A lone phenylalanine is the only aromatic residue at this site on tachylectin from Geodermatophilaceae, a patch of strands and loops rich in small and polar residues. Our binder is a nanobody, numbered sequentially along its chain. All structures and outcomes here come from computation, and none has been measured.

Target: MAPNVTFYRSDDGALSVGHIDGSVLTFENQGGAAPNRTHIVTIGPDVLFYRSDDGTFFVGRIDSSGHLIGSQSGSTVQDWTHIVTIGSNVLFYRSDDGEFSVGHIDSSGHLVETHSNRVAPNWTHIRAVGYNVLLYRSDDGKFSVGHIDSSGHLVETHSSGSASNWTHIVAVG

Starting nanobody: EVQLVESGGGLVQAGGSLRLSCVASGIIDDYTAVAWYRQPPGNERDWVATIERSRTYYADSVKGRFTVSRDNAKNTLYLQMNSLEPEDTATYYCWDELNSIWGQGTLVTVSS

Each variant alters the best design so far, initially this nanobody.

Should threonine 50 to glycine, in CDR2, be considered a gain-of-binding variant?

Prediction: No, binding is neutral. Threonine hydrogen-bonds to the backbone of target Ala33 and rests against Pro35, whereas glycine makes no steady contact. Those interactions seem dispensable, but with nothing gained, threonine stays.

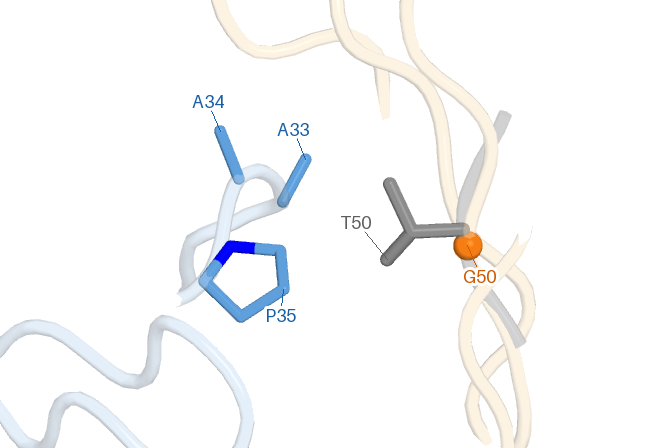
Threonine 50 to glycine, with the old side chain gray, the new residue orange, and target Ala33, Ala34 and Pro35 blue. Here and below, any dashes link polar atoms that lie close in one sampled model; only those that persist from model to model count as bonds in the text.

What's the likely effect of tyrosine 31 to leucine in CDR1 with glutamate 97 to isoleucine in CDR3?

Prediction: Likely a loss in binding. The tyrosine lies along target Ser73 to Ser75, and the glutamate forms a salt bridge with target Arg37. The variant cannot be placed reliably on the target, and losing either the ring or the charge could be responsible.

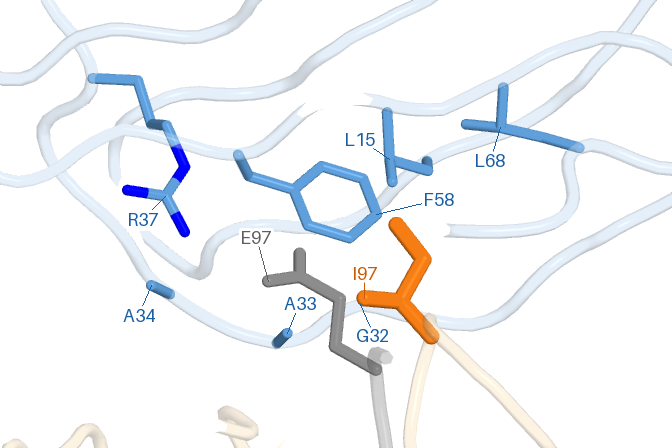
Glutamate 97 to isoleucine, near target Ala33, Arg37 and Phe58.

Does arginine 53 to serine in CDR2, with serine 100 to tyrosine in CDR3, improve binding?

Prediction: No, it makes binding worse. Binder Arg53 leans on target Thr56, while binder Ser100 hydrogen-bonds to the backbone of target Leu68 and touches Ile69. No convincing complex emerges, perhaps because one new side chain is too short or the other too bulky.

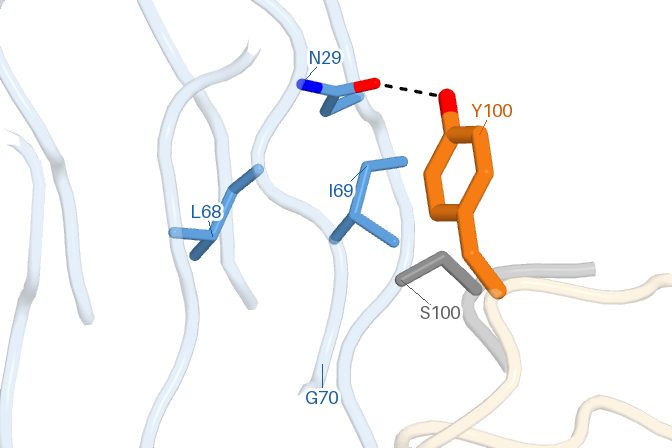
Serine 100 to tyrosine, beside target Leu68, Ile69 and Gly70.

Would you estimate that arginine 55 to glutamine in CDR2, with glutamate 97 to arginine, strengthens, weakens or preserves binding?

Prediction: Weakens, by this estimate. Binder Arg55 pairs with target Asp53 and Asp54, so both replacements remove a complementary charge. The variant's placement is uncertain, though the new arginine would plausibly repel target Arg37.

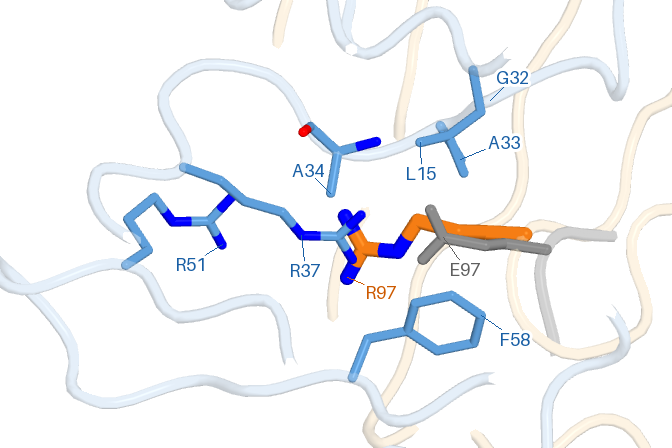
Glutamate 97 to arginine, overlaid on the earlier design's pose, near target Arg37 and Phe58.

Is binding increased, decreased or unchanged by tyrosine 31 to phenylalanine?

Prediction: Unchanged. Phenylalanine covers the same target stretch, Ser73 to Ser75, suggesting that the ring matters more here than the hydroxyl. Tyrosine is retained.

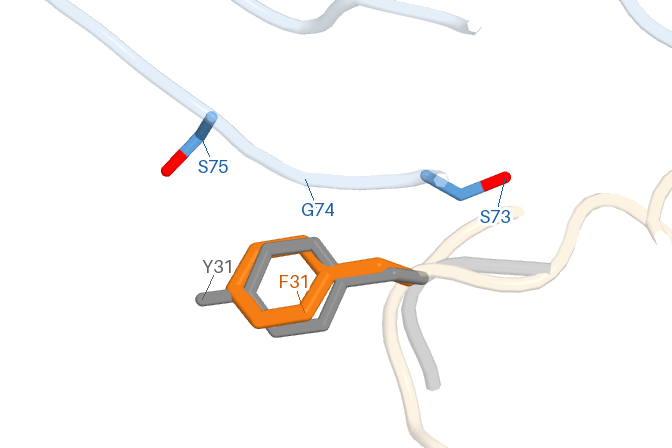
Tyrosine 31 to phenylalanine, against target Ser73, Gly74 and Ser75.

Might tryptophan 95 to arginine with serine 100 to leucine, both in CDR3, make the nanobody bind more poorly?

Prediction: Yes, poorer binding is expected. The tryptophan lies across target Gln30, Gly31 and Gly32, where the glycines leave backbone accessible to a flat ring. The variant gives up both that ring and the serine hydroxyl, and has no dependable binding position to show which matters.

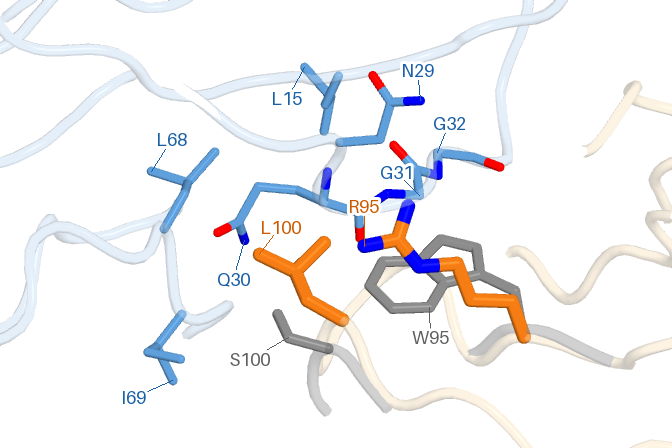
Tryptophan 95 to arginine and serine 100 to leucine, overlaid on the earlier pose, near target Gln30 to Gly32, Leu68 and Ile69.

Should tryptophan 95 to leucine, alone, count as a gain-of-binding variant?

Prediction: No, it loses binding. This single replacement is enough to leave the complex poorly defined. Leucine is hydrophobic too, so the target's glycine pair probably calls for tryptophan's broad, flat face.

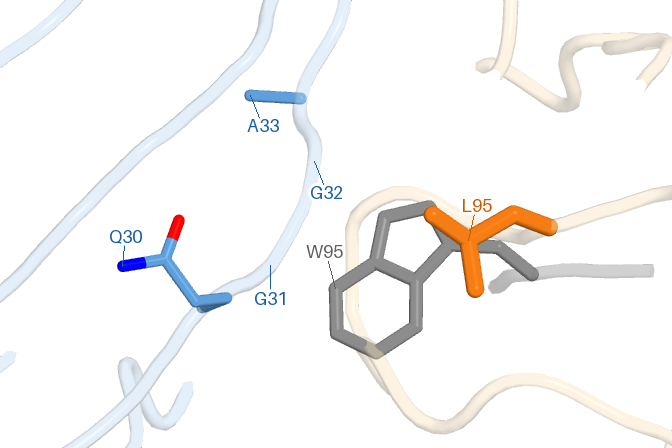
Tryptophan 95 to leucine, beside target Gln30 to Ala33.

What's the likely effect of arginine 55 to tryptophan with glutamate 97 to aspartate?

Prediction: Likely a loss in binding. Tryptophan cannot form salt bridges with target Asp53 and Asp54, and aspartate, one carbon shorter than glutamate, may struggle to reach target Arg37. With two changes and no trustworthy structure, either explanation remains open.

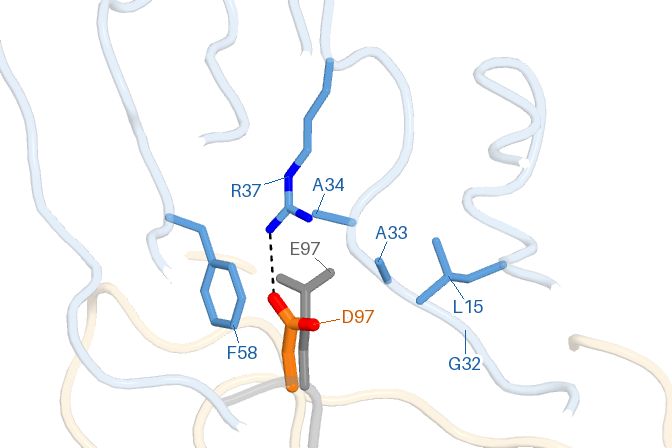
Glutamate 97 to aspartate, near target Ala33, Arg37 and Phe58.

Does glutamate 52 to glutamine, in CDR2, improve binding?

Prediction: Yes. A salt bridge with target Arg51 becomes a hydrogen bond, and the glutamine also meets target Thr56. Nearby, binder Tyr57 gains contact with target Arg51, and binder Trp47 with target Pro35. Binder Arg55 trades its salt bridge with target Asp54 for a hydrogen bond to the Asp53 backbone. A neutral amide may let this neighborhood fit more closely, repaying the lost charge pairing. Gln52 is carried forward.

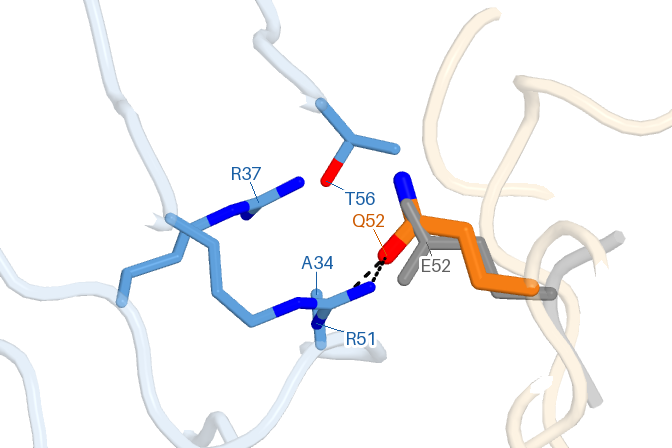
Glutamate 52 to glutamine, near target Arg51 and Thr56.

What is your best estimate for valine 34 to isoleucine in CDR1 with tryptophan 95 to arginine: does it strengthen, weaken or preserve binding?

Prediction: Weakens it greatly, by this estimate. The valine only grazes target Ala33, while the tryptophan covers target Gln30 to Ala33. No reliable fit is found. Losing the ring is the likelier cause, given the leucine result, but isoleucine may contribute.

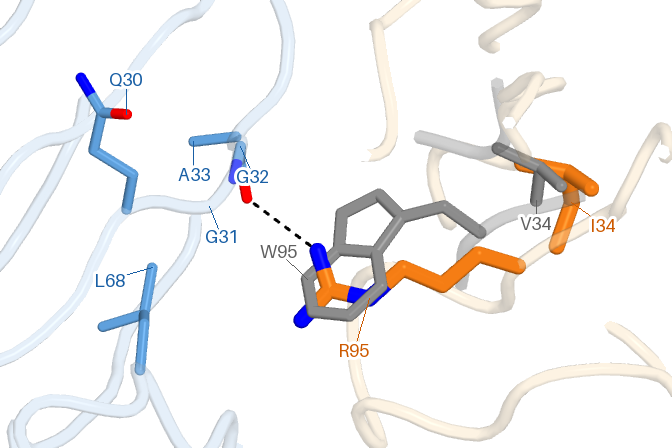
Valine 34 to isoleucine and tryptophan 95 to arginine, near target Gln30 to Ala33 and Leu68.

How would you classify binding after serine 100 to alanine: increased, decreased or unchanged?

Prediction: Unchanged. In the best design so far, the serine merely brushes target Leu68 to Gly70, and alanine just reaches target Gln30. There seems little to lose or gain, and serine stays.

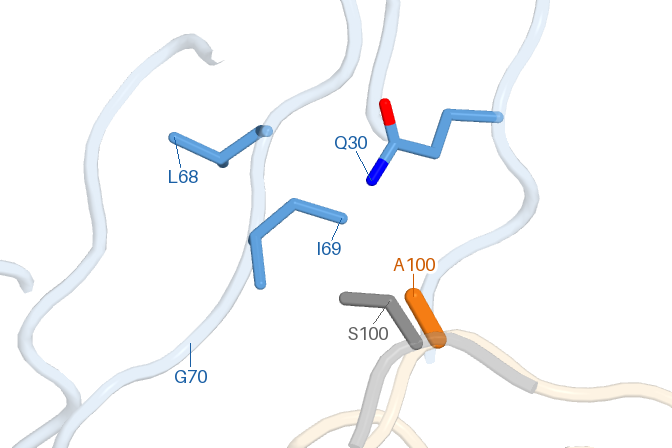
Serine 100 to alanine, near target Gln30 and Leu68 to Gly70.

Might the leucine 98 to phenylalanine variant, altered in CDR3, bind more poorly?

Prediction: No; it should bind far better. Leucine sits against target Gly70, Ser71 and Gln72. Phenylalanine keeps those contacts and extends to target Phe58 and Ser73, with its backbone hydrogen-bonded to that of Gly70. The larger ring probably covers this strand more fully. Elsewhere, binder Asp29 gains a hydrogen bond to target Ser73 and binder Thr32 meets target Phe58, although binder Thr50 loses its bond to target Ala33. Phe98 joins Gln52 in the best design so far.

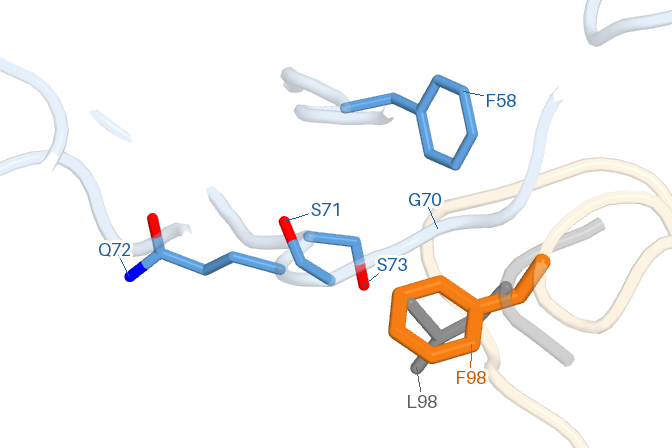
Leucine 98 to phenylalanine, beside target Phe58 and Gly70 to Ser73.

Should threonine 50 to glutamate with arginine 55 to tyrosine be considered a gain-of-binding variant?

Prediction: No, it loses a great deal of binding. The threonine now only skims target Pro35, but the arginine bridges to target Asp53 and Asp54 despite lying near target Arg51. The variant has no clear placement. Removing a positive charge and adding a negative one may suit this aspartate-bearing surface badly.

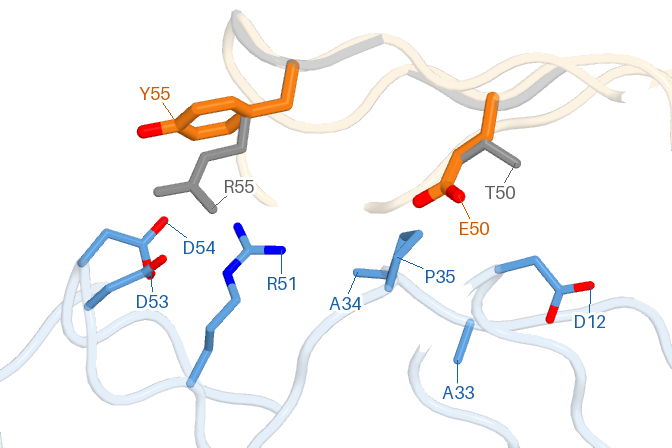
Threonine 50 to glutamate and arginine 55 to tyrosine, overlaid on the earlier pose, near target Pro35, Arg51, Asp53 and Asp54.

What's the likely effect of tyrosine 31 to asparagine with glutamate 97 to threonine?

Prediction: Likely a large loss in binding. The variant lacks both the ring over target Ser73 to Ser75 and the carboxylate that engages target Arg37 and the Ala34 backbone. Its bound arrangement is unresolved, and the two effects cannot be separated.

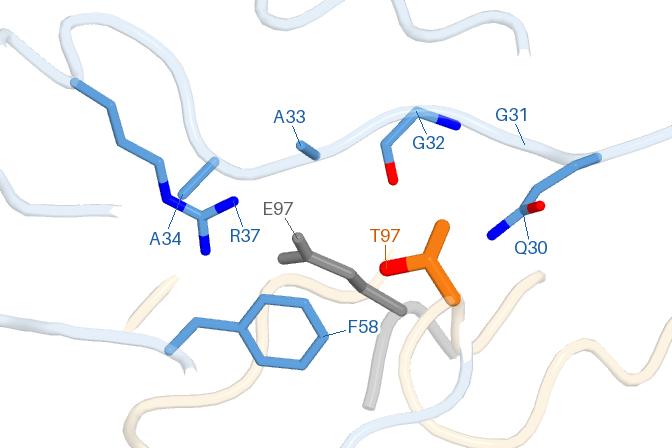
Glutamate 97 to threonine, overlaid on the earlier pose, near target Ala33, Ala34 and Arg37.

Does tyrosine 57 to tryptophan in CDR2, with serine 100 to alanine, improve binding?

Prediction: Yes. Tryptophan keeps the tyrosine's contact with target Pro35, lies against Arg51 and hydrogen-bonds to Asn36. Alanine gives up the serine's current hydrogen bond to target Gln30 and most of its contact with Ile69. Since alanine alone is neutral in an earlier design, tryptophan is the likelier source of the gain, though it is not tested separately. Both replacements are kept.

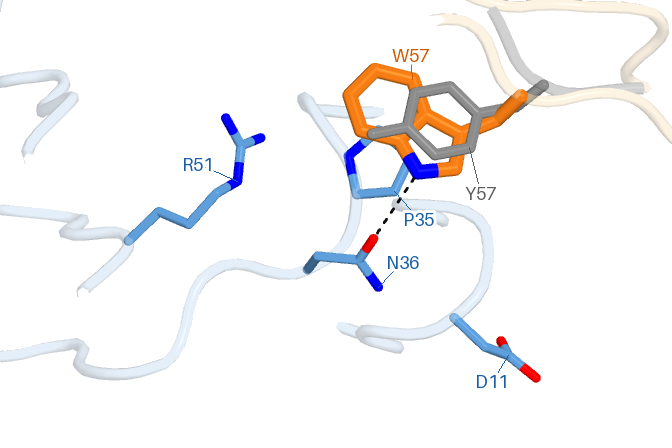
Tyrosine 57 to tryptophan, near target Pro35, Asn36 and Arg51.

The best design overall carries Gln52, Trp57, Phe98 and Ala100, and is predicted to bind far better than the start, with a confidently modelled interface.

Final nanobody: EVQLVESGGGLVQAGGSLRLSCVASGIIDDYTAVAWYRQPPGNERDWVATIQRSRTWYADSVKGRFTVSRDNAKNTLYLQMNSLEPEDTATYYCWDEFNAIWGQGTLVTVSS

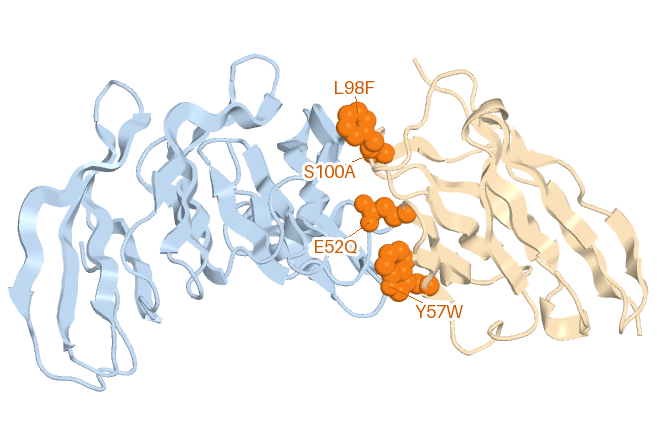
The whole final complex, with the target pale blue, the binder pale orange and side chains that differ from the start as orange spheres.

So what does this target want from a binder? The predictions favor broad aromatic side chains over its small residues: tryptophan at binder position 95 on target Gly31 and Gly32, phenylalanine at 98 along target Gly70 to Ser73, tyrosine or phenylalanine at 31 over target Ser73 to Ser75, and probably tryptophan at 57 beside target Pro35.

Among polar residues, they favor neutral glutamine at binder position 52 facing target Arg51. They also support keeping binder Glu97 for target Arg37 and binder Arg55 for target Asp53 and Asp54, although that evidence comes only from double replacements. Binder positions 50 and 100 tolerate smaller residues. The changes to avoid, by these predictions, are disturbing those salt bridges and, most clearly, giving up the flat ring at position 95.